# Antibody variants against a Nif11 domain-containing protein

The target was a Nif11 domain-containing protein from Synechococcales.

Target sequence: MARDELHPGGFSMSKQQLEQFLDKAAGSVSLKQQIDQCGTDNACLVALGRENGHTFSAATVSRWQRDHV

Starting antibody Fv, numbered sequentially along each chain: VH: EVQLVQSGAEVKKPGASVKVSCKASGYTFTFEYMHWVRQAPGQGLEWIGYILPKLIIATYRRKFQGRVTMTADTSTSTVYMELSSLRSEDTAVYYCARKNDEKTSPSGFAYWGQGTLVTVSS VL: DVQVTQSPSSLSASVGDRVTITCRSSQSLLDDDGDNDLSWYLHKPGKAPQLLIYEASNRASGVPDRFSGSGSGTDFTLTISSLQPEDFATYYCQQRYNVRLTFGQGTKVEIK

A model of the two together, with the target as the first chain:
Amino acid sequence: MARDELHPGGFSMSKQQLEQFLDKAAGSVSLKQQIDQCGTDNACLVALGRENGHTFSAATVSRWQRDHV
Amino acid sequence: EVQLVQSGAEVKKPGASVKVSCKASGYTFTFEYMHWVRQAPGQGLEWIGYILPKLIIATYRRKFQGRVTMTADTSTSTVYMELSSLRSEDTAVYYCARKNDEKTSPSGFAYWGQGTLVTVSS
Amino acid sequence: DVQVTQSPSSLSASVGDRVTITCRSSQSLLDDDGDNDLSWYLHKPGKAPQLLIYEASNRASGVPDRFSGSGSGTDFTLTISSLQPEDFATYYCQQRYNVRLTFGQGTKVEIK
Repeated sequence: MARDELHPGGFSMSKQQLEQFLDKAAGSVSLKQQIDQCGTDNACLVALGRENGHTFSAATVSRWQRDHV
Repeated sequence: EVQLVQSGAEVKKPGASVKVSCKASGYTFTFEYMHWVRQAPGQGLEWIGYILPKLIIATYRRKFQGRVTMTADTSTSTVYMELSSLRSEDTAVYYCARKNDEKTSPSGFAYWGQGTLVTVSS
Repeated sequence: DVQVTQSPSSLSASVGDRVTITCRSSQSLLDDDGDNDLSWYLHKPGKAPQLLIYEASNRASGVPDRFSGSGSGTDFTLTISSLQPEDFATYYCQQRYNVRLTFGQGTKVEIK
């Protein structure tokens, strides 16, 4: 198994945190607007996630985007 | 199986707007992006932009910024692309497209709608 | 923005010919996972485009093995080892490295 993640468990948990944050955002007009204002700035998204109780890294965001776009 | 079905052909005058729909079946709108691509007669494929339907957040090719708006209705699994201030050079077949699902998935556009012809003429 | 340029713009060929199409990117498409973010498509009039190759060299499901992709970084090649009647079409490369995707201008393969 190639190690394209930081740690197998770490990436899985960080991806889960990102997706939980995005699920929360789907129900909030204000949070959608804040995410939209981040644009392509992953550090902005990481900070916003932390403010909303979710911890994930910029690397997790980048890999998630590559997997979904 | 994933299927993308687009709305029918449109004829518009210059200066008008057009809204093309793309209804997805065979998957749930989660975190999958939907792209729009067009081809004008005698021209190549041109990427317009994408939308993340779950959040209704979109990114557009710079030349379309200000004229294109992408939206989604997750309850009907439908995405929309609206192009305003139409010109004759906007005459094209418009496609929605997306990549395959994760894990075994190719990174390119494996699923395409059937295309929607938009004709802009006086 | 990342630009990709194909060569040639068109070519004439006979059934059975070996056909080679190139795609050059304005910057490297090699991502930090070690994948080249380039795809190849086939497009015929009246039909939706069809994915042939993803990540420079991987054949999409159902694509015959006469189609192969190669290259890395900025220079990529699509090869059709023995052209068949159904292969007369326009071929496009597409970079997927940047958030704003780009297609090459296309290569039309016509019957001689």

Every structure and binding outcome described here was computed rather than measured.

## 1. Heavy I57F

The heavy I57F mutation, in CDR-H2, was predicted to destabilize the complex. In the parent sequence, the isoleucine rested against target I35 and D36, both in a helix. With phenylalanine, the model could not place the antibody with confidence, so the new contacts were unknown. A rigid aromatic ring may have been too bulky for a surface that accommodated a compact, branched side chain. The starting design remained the parent sequence.

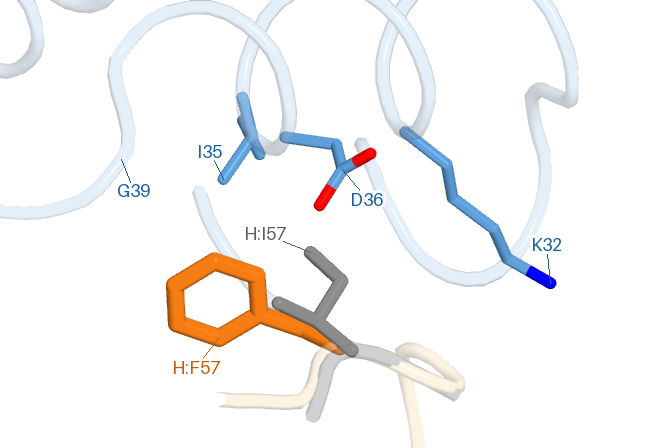
Heavy I57F is shown with target K32, I35, D36 and G39, with the old side chain in gray, the new one in orange and the target residues in blue. Throughout, dashed lines are the polar contacts of just the one model drawn; the text goes by what most predictions agree on, which may be fewer bonds.

## 2. Light R96L

By the model, the candidate carrying light R96L in CDR-L3 was less likely to bind than the parent sequence. The arginine had formed a hydrogen bond to the backbone of target V69, at the end of the modelled chain, whereas leucine made no consistent contact. Light D33 also lost its salt bridge to target R66 and came close to the similarly charged target D67. Removing a positive hydrogen-bond donor thus appeared to release the target's tail and worsen the neighboring charge pairing. Arginine was retained.

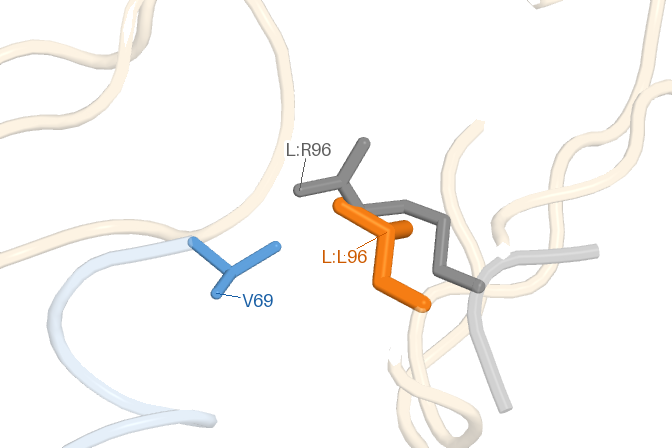
Light R96L is shown with target V69.

## 3. Heavy E32D

Heavy E32D, in CDR-H1, left the predicted stability of the complex about the same. The mutation kept the negative charge and shortened the side chain by one carbon. Glutamate and aspartate each only grazed target H68, which suggested that little depended on their reach. The parent sequence was unchanged.

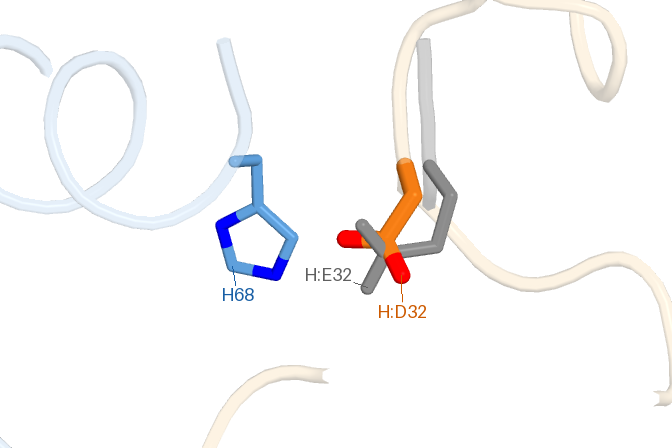
Heavy E32D is shown with target H68.

## 4. Heavy D101T

In CDR-H3, heavy D101T was predicted to stabilize the complex. The aspartate had no persistent contact with the target, while threonine lightly brushed target D67 and H68. Such marginal contact seemed too little to explain the gain. A plausible contribution was the removal of a negative charge near target D67, where a small neutral side chain would avoid repulsion. This candidate became the parent sequence.

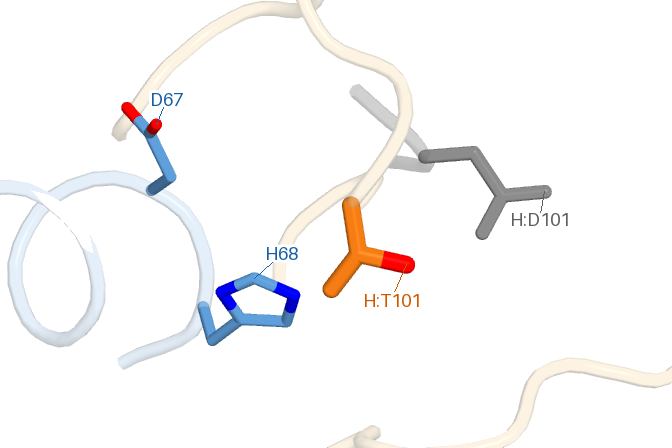
Heavy D101T is shown with target D67 and H68.

## 5. Heavy K54G

The model rated heavy K54G, in CDR-H2, far less likely to bind. The lysine had lain against target D23 and A26 and formed a salt bridge with D23. Glycine could supply neither the hydrocarbon stem nor the charged tip, and no reliable arrangement of the complex emerged. The lysine therefore appeared to be an anchor on this helix, although the candidate did not separate the effects of charge, packing and added loop flexibility. The mutation was discarded.

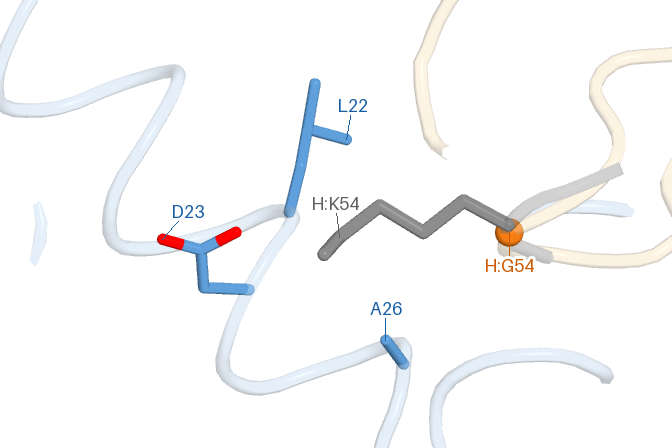
Heavy K54G is shown with target L22, D23 and A26.

## 6. Heavy Y33N

A large destabilization was predicted for heavy Y33N in CDR-H1. The tyrosine had packed against target W64, H68 and V69. The candidate docked differently, with asparagine touching target R66 and D67 and hydrogen bonding to their backbone. These polar contacts evidently did not compensate, probably because a small amide could not replace the broad aromatic surface that had met the target's tryptophan and histidine. Tyrosine stayed in the parent sequence.

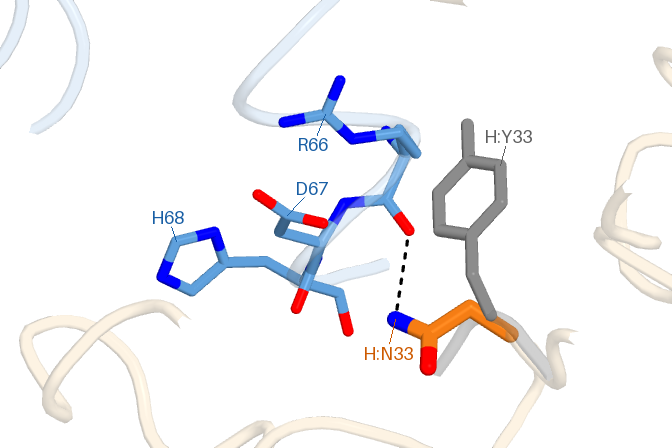
Heavy Y33N is shown with target R66, D67 and H68, with the old binder superimposed on the new pose.

## 7. Heavy F31Y

With heavy F31Y in CDR-H1, the antibody was about as likely to bind as the parent sequence, by the model. Both rings lay against target E19, L22, W64 and H68. Tyrosine added hydrogen bonds to target D23 and the backbone of target E19. A hydroxyl must give up bonds to water to make such interactions, which may explain why they brought no net benefit. The mutation was not carried forward.

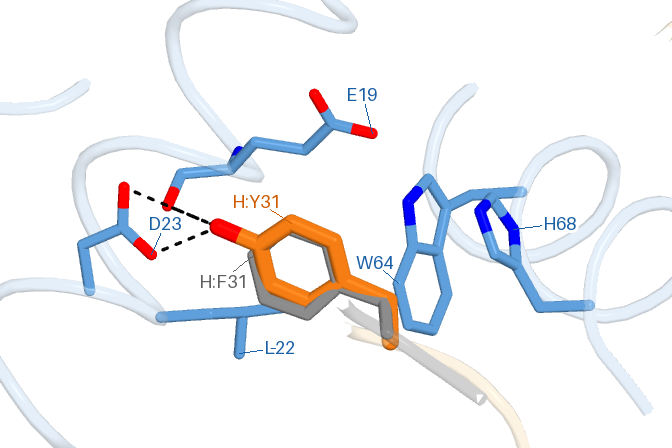
Heavy F31Y is shown with target E19, L22, D23, W64 and H68.

## 8. Heavy K99N

Heavy K99N, in CDR-H3, was predicted to destabilize the complex severely. The lysine had run alongside target D67, H68 and V69 and donated a hydrogen bond to the D67 backbone. The asparagine candidate gave no dependable binding geometry. The C-terminal end of a helix exposes backbone carbonyls that favor a nearby positive group, so a shorter, neutral side chain plausibly lacked both the reach and the charge for this site. Lysine was kept.

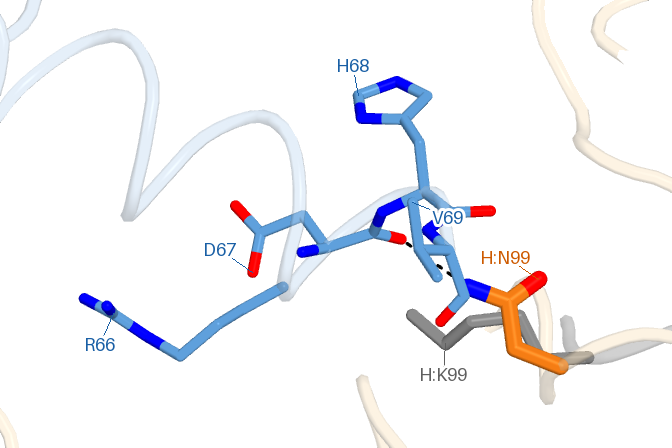
Heavy K99N is shown with target R66, D67, H68 and V69.

## 9. Light N36Y

Light N36Y, in CDR-L1, made binding more likely according to the model. Neither asparagine nor tyrosine held a consistent contact with the target, and the differences appeared elsewhere. Light R96 gained a hydrogen bond to the backbone of target R66, and light V99 came to rest against target V69, while heavy H35 lost its hydrogen bond to the V69 backbone. The larger ring may have adjusted the surrounding antibody loops, an indirect effect that the contacts could only suggest. The mutation joined heavy D101T in the parent sequence.

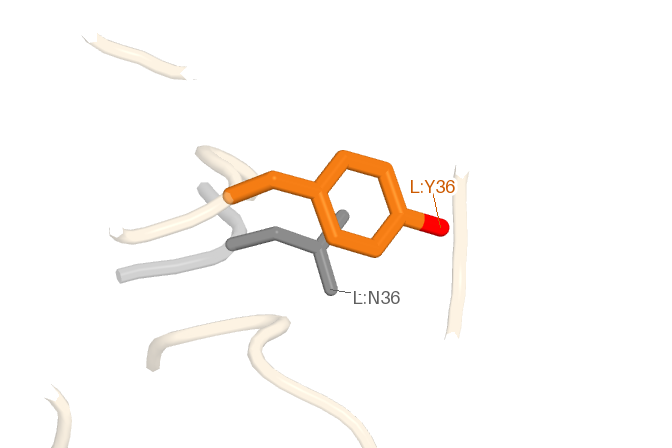
Light N36Y is shown with no target residue near enough to be drawn.

## 10. Heavy I56G

The heavy I56G candidate, altered in CDR-H2, was predicted to form a more stable complex. This position did not engage the target consistently before or after the mutation, so the contacts did not explain the result. Glycine can adopt backbone angles that isoleucine disfavors, and it possibly relieved strain between the contacting residues heavy L55 and I57. The mutation was carried forward.

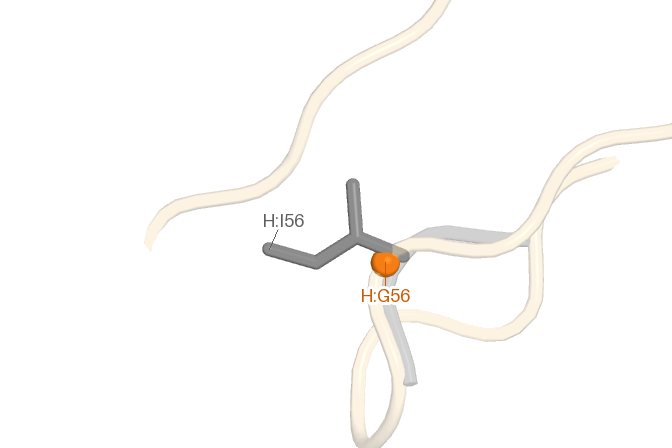
Heavy I56G is shown without target residues, none being within drawing range.

## 11. Heavy L52F

By the model, heavy L52F in CDR-H2 raised the likelihood of binding. Leucine had made no lasting contact, whereas phenylalanine reached target L22 and W64, a hydrophobic patch also touched by heavy F31. Nearby, heavy L55 gained contact with target I35. The larger, flat side chain probably filled space that leucine had left open and buried more nonpolar surface. This candidate replaced the parent sequence.

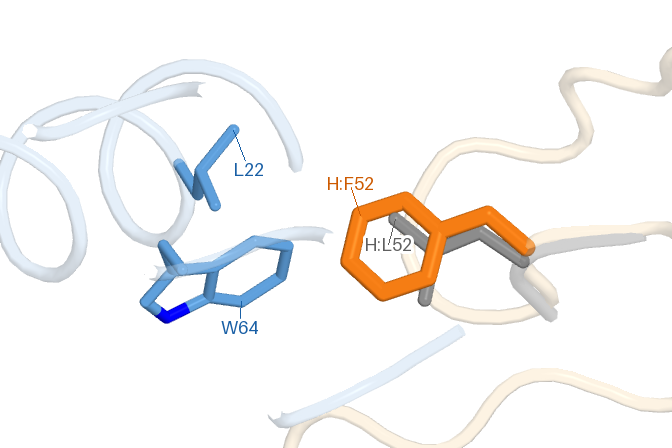
Heavy L52F is shown with target L22 and W64.

## 12. Heavy L55F

Heavy L55F, in the same loop, was predicted to destabilize the complex. Leucine had fitted against target A25, A26, K32 and I35, and phenylalanine kept these partners while extending to target L22. However, heavy F52 lost contact with target L22, and heavy I57 with target I35.

Other shifts did not offset the predicted loss: heavy I57 met target K32, heavy K99 hydrogen bonded to the backbone of target R66, and light D33 was no longer close to target D67. The new ring seemed to gain its extra contact by displacing its neighbors. Leucine was retained.

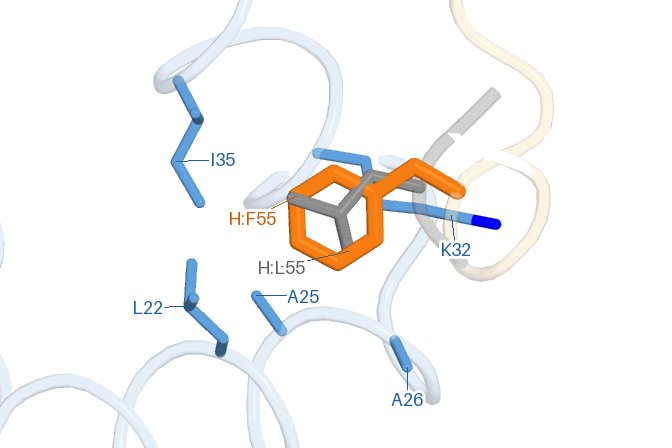
Heavy L55F is shown with target L22, A25, A26, K32 and I35.

## 13. Heavy K99Q

The candidate with heavy K99Q in CDR-H3 was much less likely to bind, by the model. In the parent sequence, lysine still hydrogen bonded to the backbone of target D67 and lay against target D67, H68 and V69. With glutamine, the placement of the antibody became uncertain. Glutamine is longer than asparagine and can also donate hydrogen bonds, yet neither amide substituted for lysine. Together, these candidates pointed to a need for the positive charge, the full length of lysine, or both. The parent sequence was kept.

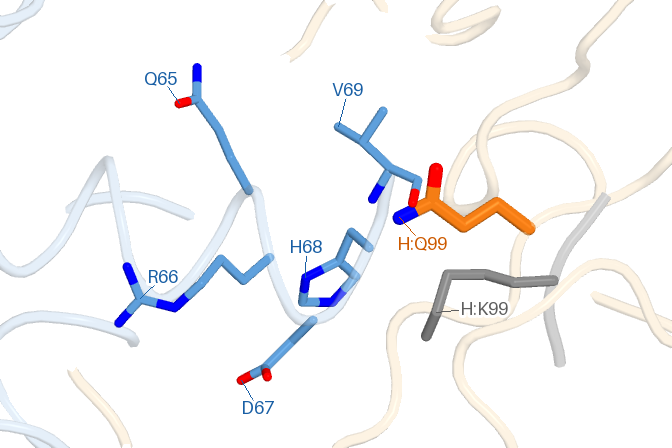
Heavy K99Q is shown with target Q65 through V69, with the variant superimposed on the earlier design's pose.

## 14. Heavy H35V

Little change in stability was predicted for heavy H35V in CDR-H1. Histidine had touched target V69, while the smaller valine made no regular contact, and light V99 picked up a contact with target R66. Either the histidine contributed little in this background or the new light-chain contact balanced its loss. The mutation was not adopted.

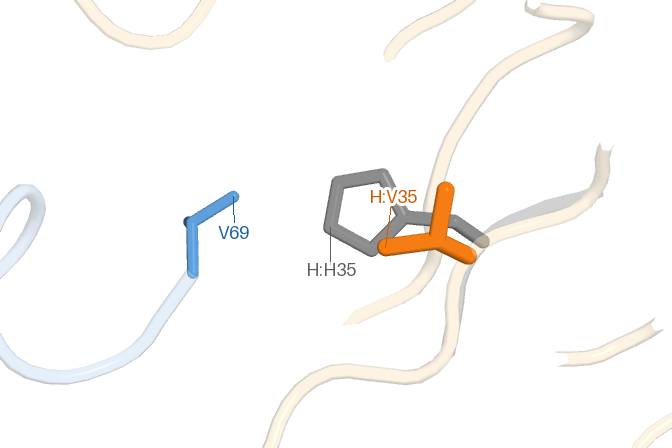
Heavy H35V is shown with target V69.

## 15. Heavy F31L

Heavy F31L, in CDR-H1, lowered the modelled likelihood of binding. Phenylalanine had covered target E19, L22 and W64, but leucine only skimmed target H68. A new contact between light R96 and target R66 did not make up the difference. Since tyrosine had been tolerated here, the position appeared to need the size and flat face of an aromatic ring, beyond hydrophobicity alone. Phenylalanine remained in place.

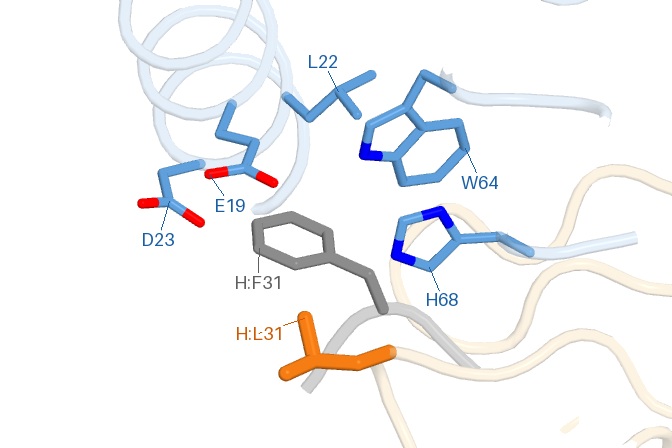
Heavy F31L is shown with target E19, L22, D23, W64 and H68.

## The resulting design and the target's preferences

The best design overall was candidate 11, which combined heavy L52F/I56G/D101T with light N36Y. By the model, it was far more likely to bind than the starting antibody, and its interface was predicted with confidence.

Final sequence: VH: EVQLVQSGAEVKKPGASVKVSCKASGYTFTFEYMHWVRQAPGQGLEWIGYIFPKLGIATYRRKFQGRVTMTADTSTSTVYMELSSLRSEDTAVYYCARKNTEKTSPSGFAYWGQGTLVTVSS VL: DVQVTQSPSSLSASVGDRVTITCRSSQSLLDDDGDYDLSWYLHKPGKAPQLLIYEASNRASGVPDRFSGSGSGTDFTLTISSLQPEDFATYYCQQRYNVRLTFGQGTKVEIK

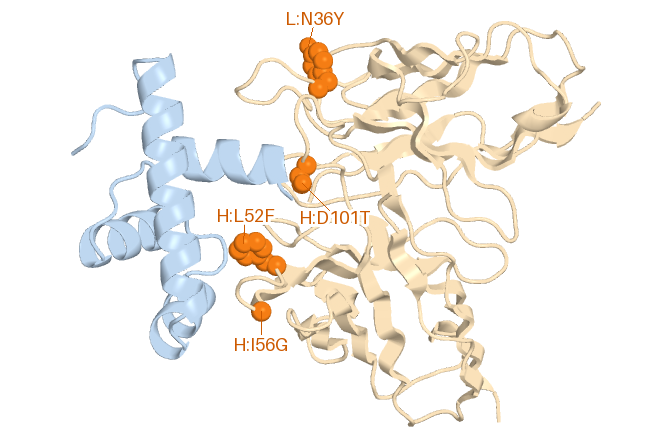
The whole final complex is shown with the target in pale blue, the binder in pale orange and the side chains that differ from the start as orange spheres.

The predictions favored an aromatic cluster over target L22, W64 and H68, formed by phenylalanine or tyrosine at heavy 31, tyrosine at heavy 33 and phenylalanine at heavy 52. Around it, they favored long, positive side chains: heavy K54 paired with target D23, heavy K99 at the backbone of target D67, and light R96 at the backbone of target V69. Replacing heavy Y33, K54 or K99 caused the largest predicted losses. Light D31 and D33 supplied acidic partners for target R66, with D33 also reaching target R63, although neither position was varied.

Along the helical surface spanning target A25, A26, K32, I35 and D36, the model preferred aliphatic leucine at heavy 55 and isoleucine at heavy 57. At positions with little or no direct contact, it favored glycine at heavy 56, neutral threonine at heavy 101 and tyrosine at light 36, for less certain reasons. The changes to avoid, according to the predictions, were replacing the positive anchors with shorter neutral residues, removing the rings at heavy 31 or 33, and introducing the bulk of phenylalanine at heavy 55 or 57.